# A minibinder against a Mor transcription activator domain

The surface covered by this binder was a largely hydrophobic patch, formed by two helices and an adjoining strand, with charged side chains around its rim. It belongs to a Mor transcription activator domain protein from Chromobacteriaceae.

Target sequence: MGKMNEEAIARAQHLLPENARELVRLIGLNLTMKLVDLLGGTHFPIPKTAKQEGQYFAALAEVVGVEAAKVLIRQYGNTRLYVPKCAAALRALRDANIRADYDRHCRELGHNATVNHILVPKYRLCDRRLEKILSKVDELLPEAAAQGQLF

Starting binder, 67 residues in three helices: SDEEIEELKRRAREFVREVKRKRERGEREPAQDILERFLRENGIDEDSDAYMMATRILAAAMAAILQ

The two are predicted to dock like this:
């Protein structure tokens, strides 16, 4: 169970474009998914500094929050950040993490407490969606999520 | 100027409310198409200094209204 979950997470991570993996490392999965949902496929201009124009920093902070905005400015300041189109791969990574979190907590807390008190607030999904994710182990990583090319 | 920025913010909010209404009808647009349409409707060239400001303003409006 633990080893299988770790392997699923690693496979989902390898399906991500490298720039998406970097975003997940810098600002976390939830904010990366938000950024990709709002701006996937765009080149978003990151402000040079947080200190100068409150309105440019505030705009970025509206998208990702203040702390993540500071991280993005440090890493990508004064550049145009390409936001990757990888929502399916990010959902696969989220679902793998959900299953791992469930397995880690369910023996101590039981099924209902794990879902409603850990998973719902952490992933911002309703219990019905979480139940579907927890029941679909074999559909976790369709190969198609890795194919970004085609003519 | 500050006045031009505030006008663009107002236009961005109005524009994003239309995007929201389209999504409520099941019409989902890729983010790139949304941005390109906003820039075109406001006469903002991708090579312009105004592009960077407009993109940030639009993204903020999207985060505030579509989330």

All structures and binding outcomes here were computed from a model of the interface, not measured.

The binder's third helix supplied most of the starting contacts. Its T55, R56 and A59 gathered around target F44, while M52 lay on target P45 and M62 on target L38. From the second helix, A31 and L35 reached target L39 and T42. Each trial mutated the best design so far, and residues are the binder's unless marked as the target's.

## The contact faces of the second and third helices

Under M53G+A64G, predicted affinity moved sharply downward from that of the starting design. M53 had rested against target Y56, and A64 had only grazed target E62. The variant could not be placed reliably on the target. Glycine removes side-chain packing and tends to loosen a helix, and either effect could have contributed.

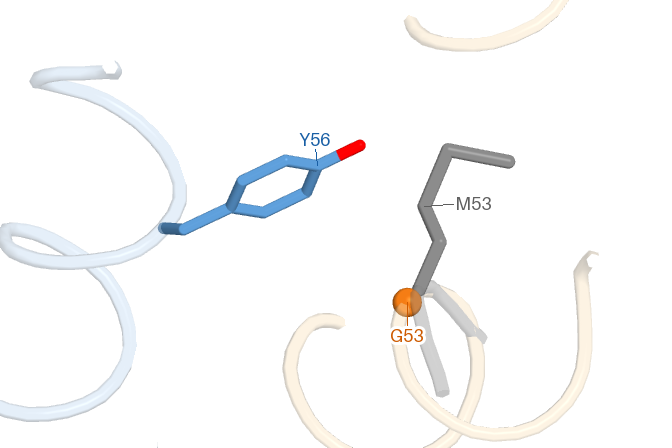
M53G overlaid on the earlier pose beside target Y56, with the old side chain in gray, the new in orange and target residues in blue. The close-ups each come from a single predicted structure, whose polar contacts are dashed; the text goes by what most predictions agree on, which may be fewer bonds.

In silico, L35R+E46D greatly lowered affinity for the target. L35 had leaned on target T42, while E46, in a loop, had brushed target R80. No dependable complex emerged. Shortening the acid preserved its charge, so my suspicion fell on the arginine, a long, charged group replacing a nonpolar contact.

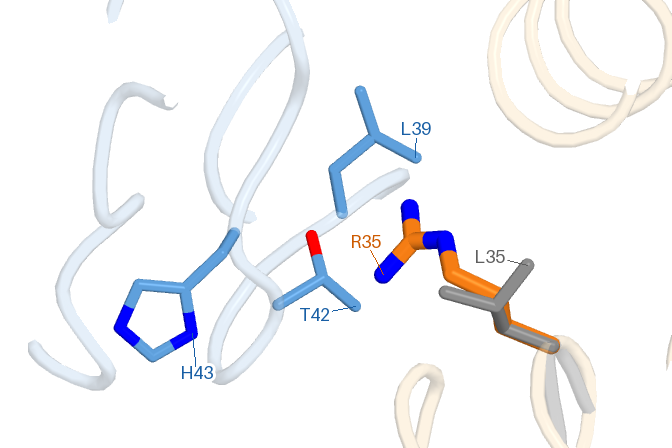
L35R superimposed on the earlier pose, near target L39, T42 and H43.

If E46R+M52L was made, binding was expected to be much poorer. The binding mode became uncertain, leaving only the old contacts as a guide. Arginine at 46 would have brought a positive charge near target R80, and a branched leucine may have fitted target P45 less well than the flexible methionine had.

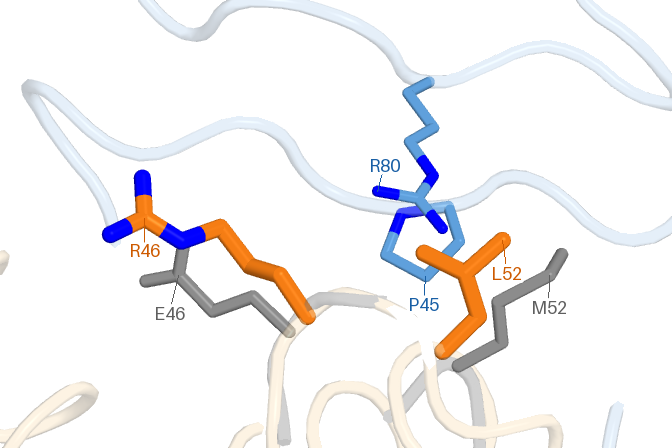
M52L and E46R laid over the earlier pose, with target P45 and R80.

For the A31L+A60L variant, predicted affinity fell steeply relative to the starting design. A31 had sat against target L39, and A60 against target A59 and E62. With both enlarged, no convincing arrangement was found. An alanine in contact often marks a close approach of two backbones, so one or both sites may have lacked room.

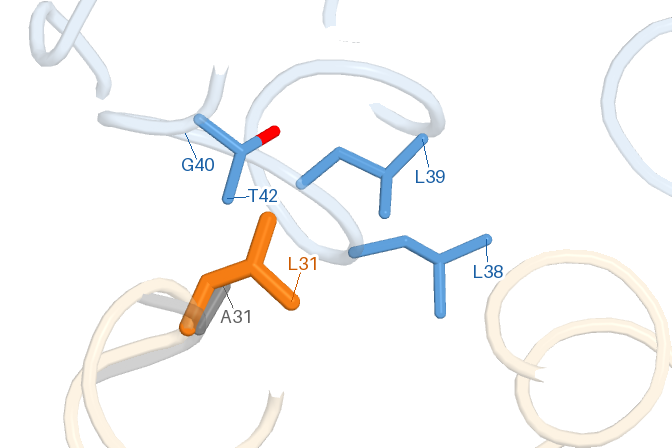
A31L on the earlier pose, among target L38, L39, G40 and T42.

## The charged rim and the packing beside it

With P30E+M52E, the binder was predicted to hold the target more firmly. P30, in a loop, had made no lasting contact, whereas E30 formed a salt bridge with target K85. E52 kept methionine's contact with target P45, and also lay along target R80 and paired with its charge. Glutamate suits such a site because its methylenes can pack while its carboxylate reaches a basic neighbor. Either mutation could have driven the gain, and both were carried forward in the best design so far.

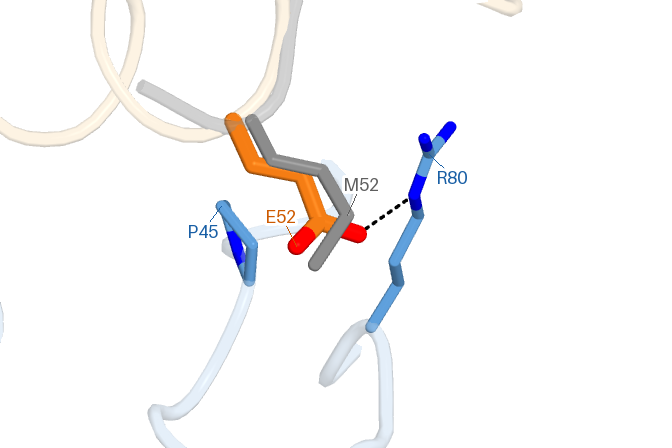
M52E beside target P45 and R80.

Under A31K+M62V, computed affinity dropped far below that of the new best design. A31 and M62 had covered the adjacent target leucines L39 and L38, and the variant had no trustworthy placement. Lysine probably brought unwelcome bulk and charge to this patch, while valine has less reach than methionine and is less comfortable in a helix.

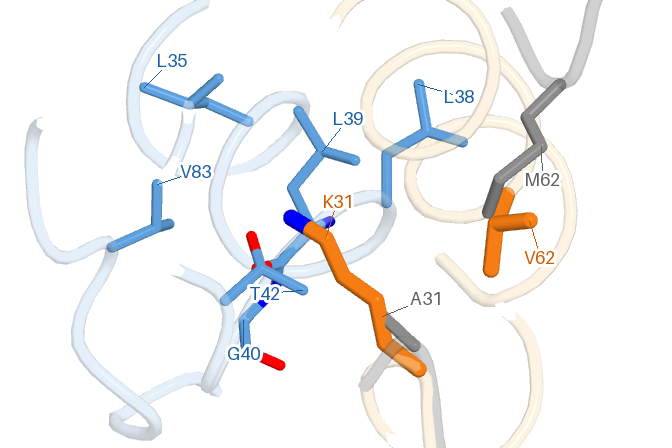
A31K and M62V overlaid on the earlier pose, around target L38, L39 and T42.

In silico, E30D+T55N weakened binding severely. E30 had paired with target K85, and T55 had nestled against target F44 and P45. The new contacts could not be established. Aspartate might have fallen short of the lysine, and asparagine would have offered the two rings a polar amide in place of threonine's methyl group.

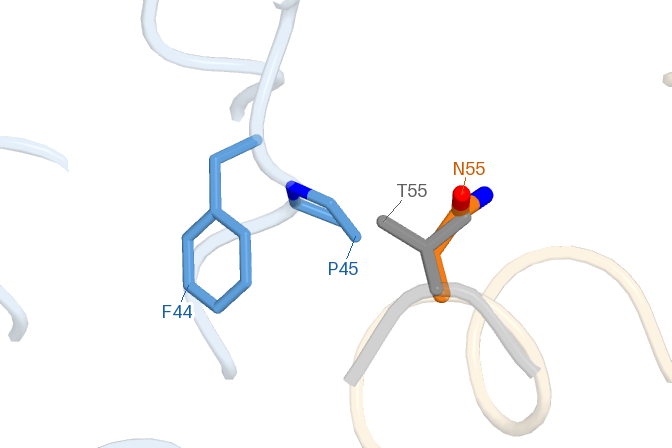
T55N superimposed on the earlier pose, next to target F44 and P45.

Once A31I+M53V was introduced, binding was expected to be far poorer. The original residues had touched target L39 and Y56, respectively, but the variant settled into no clear position. Both replacements put a beta-branched side chain in a helix. Isoleucine may also have been too large for its site, and valine too short.

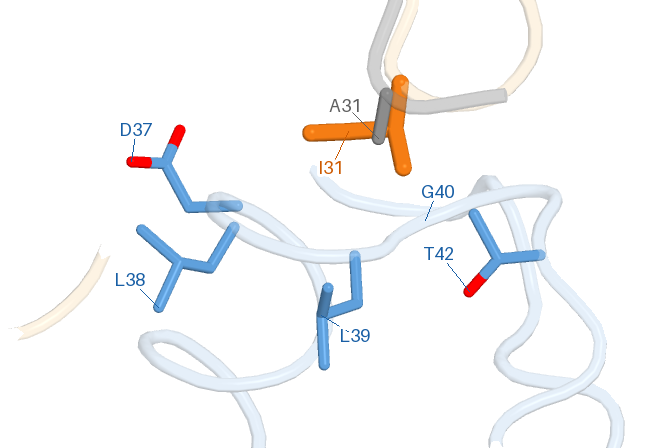
A31I on the earlier pose, facing target L38, L39, G40 and T42.

## Along the target's helices

For the I5L+M62Y variant, modelled affinity fell a long way below the best design so far. I5, on the first helix, had contacted target Q55, and M62 had covered target L38. No reliable complex was obtained. A rigid, hydroxyl-bearing ring at 62 looked the more disruptive change, although the leucine could not be excluded.

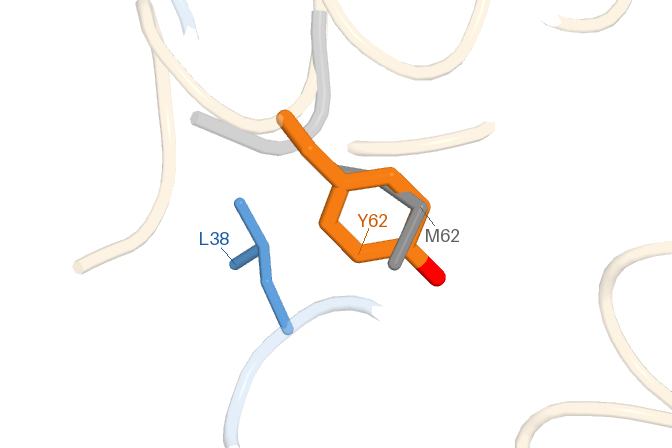
M62Y laid over the earlier pose, beside target L38.

With E30V+A63Y, the binder's predicted hold was much weaker. Valine could not preserve E30's salt bridge with target K85, and tyrosine put a large ring where A63 had fitted against target E62 and V63. Lost attraction and crowding were both plausible, but the variant's placement was too uncertain to tell.

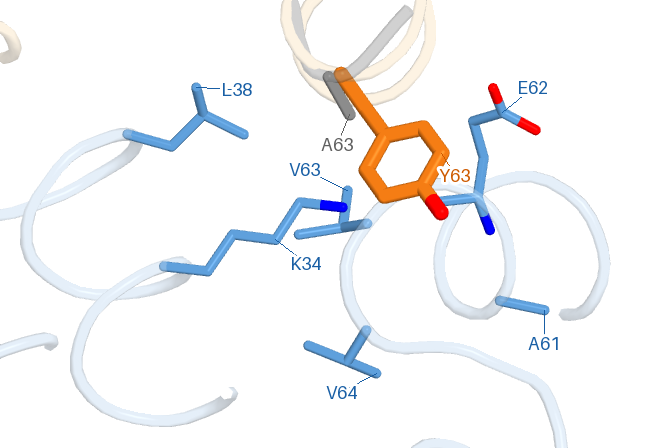
A63Y overlaid on the earlier pose, near target K34, L38, E62 and V63.

Under E46D+A60W, predicted affinity moved downward. D46 made a backbone hydrogen bond to target R80, which E46 had hardly reached. W60 lay on target A59 and E62, just as alanine had, so the much larger side chain found no new partners. These contacts did not explain the decline.

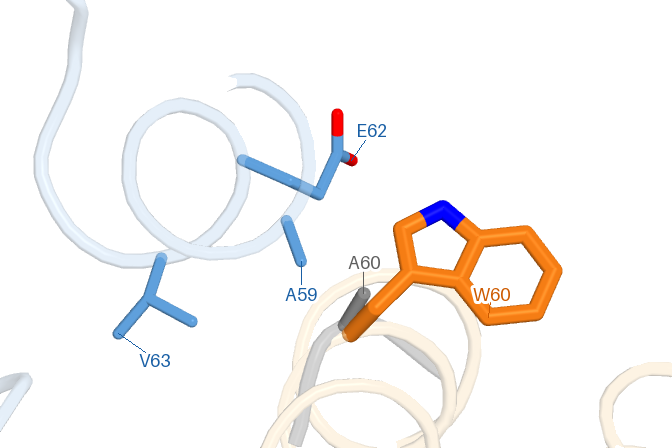
A60W with target A59, E62 and V63.

## The hydrophobic center

In silico, R56F+A59V reduced affinity. R56 had stretched across target F44, P45, P47 and Y56, hydrogen bonding to the backbone of that P45. Phenylalanine lost the bond but kept the packing and extended it to target I46, A59 and L60. V59 retained target L39 and F44 and added target V63. Meanwhile, binder A60 lost target A59, and binder A63 lost target E62. The added bulk may have shifted the helix, and touching more residues did not amount to a better fit.

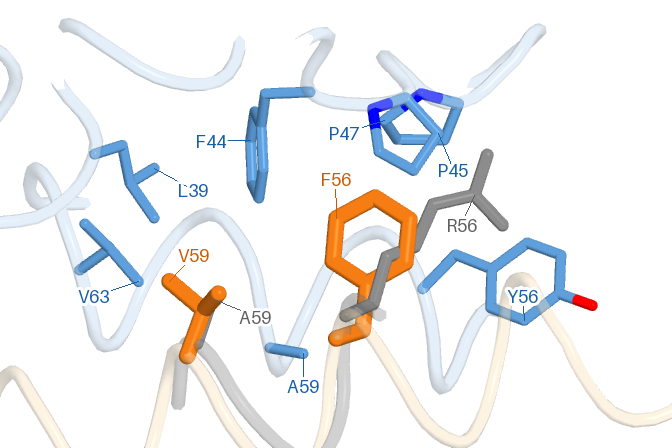
R56F and A59V amid target L39, F44, P45, Y56 and V63.

If S48D+R56L was made, binding was expected to be far better. Leucine gave up arginine's hydrogen bond and proline contacts and settled against target F44, Y56 and L60, while A63 lost touch with target E62. Neither serine nor aspartate at loop position 48 made a persistent contact. My reading was that a compact hydrocarbon filled this nonpolar site without the cost of partly burying a charge, though an indirect contribution from D48 remained possible. Both mutations joined the best design so far.

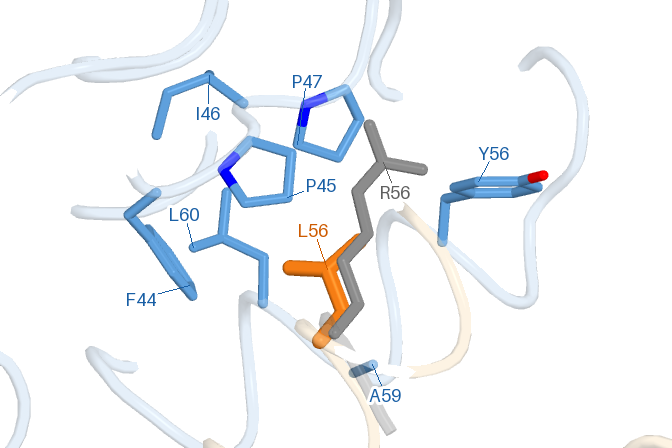
R56L surrounded by target F44, P45, P47, Y56 and L60.

## The flanks of the central patch

For the Y51D+M53L variant, predicted affinity fell sharply relative to that improved design. Y51 had lain against target R80, and M53 by now spanned target Q55 and Y56. The variant had no well-defined binding mode. An acid near arginine might look attractive, but aspartate lacks tyrosine's broad surface, and E52 already supplied a countercharge. Leucine may also have lacked methionine's reach.

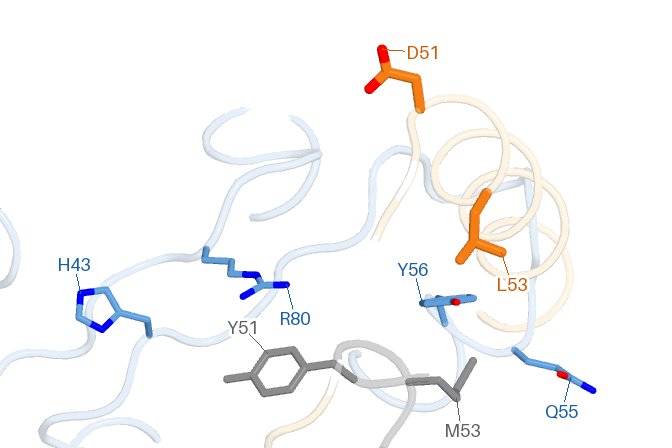
M53L and Y51D on the earlier pose, with target H43, Q55, Y56 and R80.

With A31I+D49K, the modelled binder held the target less firmly. I31 spread from alanine's partner, target L39, onto target L38 and T42. K49 just skimmed target Y56, where D49 had made no regular contact. However, a salt bridge between binder R28 and target D37 disappeared. A larger residue at 31 may have displaced the nearby loop, a reading consistent with the earlier losses involving leucine, lysine and isoleucine there.

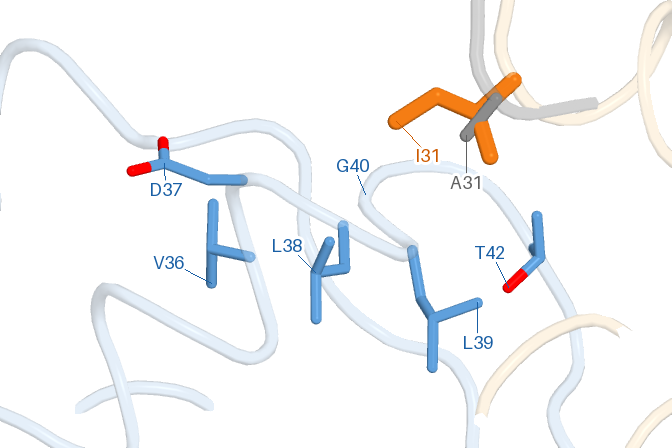
A31I near target D37, L38, L39 and T42.

Under L35P+Y51N, computed affinity moved steeply downward. P35 touched target T42, which L35 no longer consistently did, and N51 traded tyrosine's packing on target R80 for a hydrogen bond. The salt bridges from R28 to target D37 and from E30 to target K85 were lost, as was A31's contact with target L39. Proline probably distorted the second helix and the loop before it, though losing the aromatic ring may also have mattered.

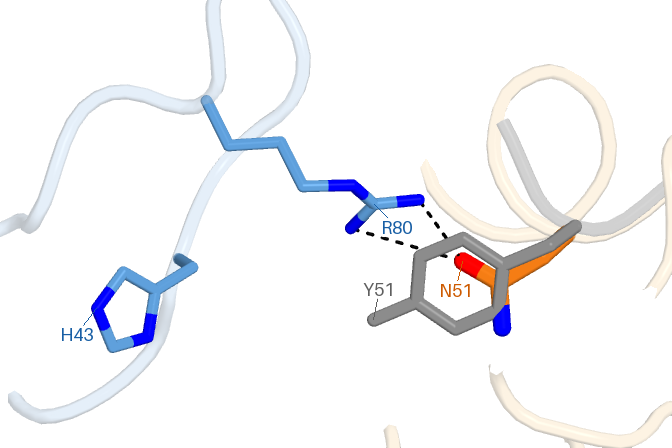
Y51N beside target H43 and R80.

In silico, R28Y+M62F cut affinity heavily. Y28 found no stable partner to replace arginine's salt bridge with target D37. F62 kept methionine's contact with target L38 and also reached target L39. Either the extra hydrophobic contact failed to repay the lost charge pair, or the ring was itself a poor fit.

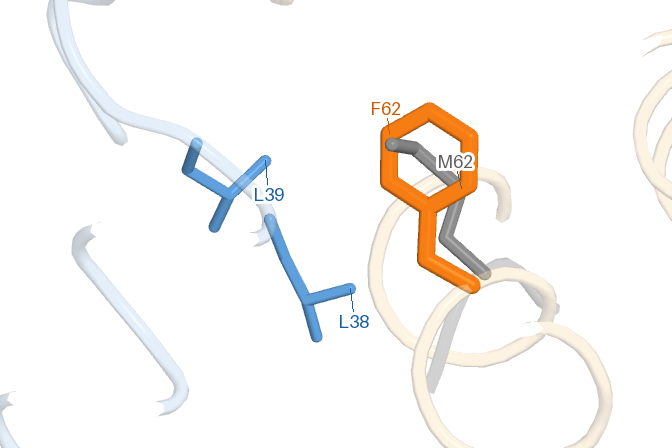
M62F against target L38 and L39.

When M53V+M62S was made, binding was predicted to be much poorer. V53 kept target Y56 but no longer reached target Q55, and S62 scarcely met target L38. The R28 salt bridge with target D37 also went. L35 regained target T42 and E46 made a backbone hydrogen bond to target R80, but these apparently could not offset what was lost on shortening both methionines.

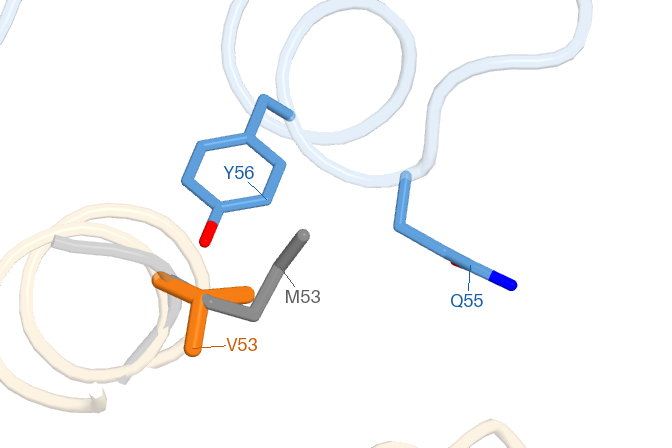
M53V next to target Q55 and Y56.

## Around target P45

For the E52M+L56R variant, which restored two starting residues, predicted affinity fell far below the best design so far. M52 still lay on target P45 but could not form the salt bridge with target R80. R56 recovered its proline contacts and backbone hydrogen bond while losing target L60. Elsewhere, A63 regained target E62 and M53 lost target Q55. Since E30 and D48 were still present, this trial showed that E52 and L56 mattered as a pair, without dividing the credit between them.

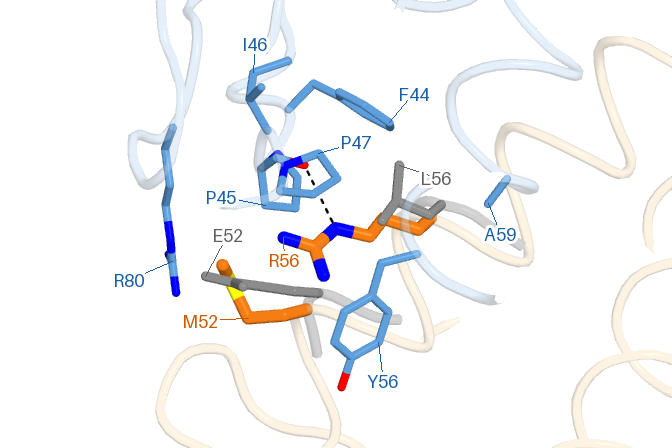
L56R and E52M with target F44, P45, P47, Y56 and R80.

## The whole interface

The best design overall carried P30E+S48D+M52E+R56L. It was predicted to bind far better than the start, and its interface was modelled with confidence.

Final sequence: SDEEIEELKRRAREFVREVKRKRERGEREEAQDILERFLRENGIDEDDDAYEMATLILAAAMAAILQ

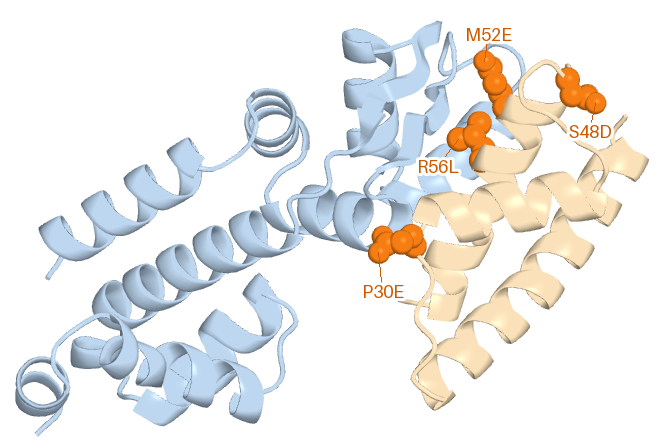
The final complex, with the target in pale blue, the binder in pale orange and side chains that differ from the start as orange spheres.

The predictions favored a helix presenting modest, mostly nonpolar side chains to the target's center: leucine at 56 against target F44, Y56 and L60, threonine at 55 against target F44 and P45, and alanine at 59 against target L39 and F44. On the flanks they favored long, flexible methionines at 53, over target Q55 and Y56, and at 62, over target L38, along with tyrosine at 51 against target R80. D2 and I5 added a hydrogen bond and packing at target Q55.

At the rim, the preferred design used long side chains of complementary charge: R28 for target D37, E30 for target K85 and E52 for target R80.

Because mutations came in pairs, warnings about single positions remain inferences. With that caveat, the predictions favored keeping alanine at 31, 59, 60 and 63, avoiding arginine at 56, preserving the rim's salt bridges, and introducing neither glycine nor proline into the contacting helices.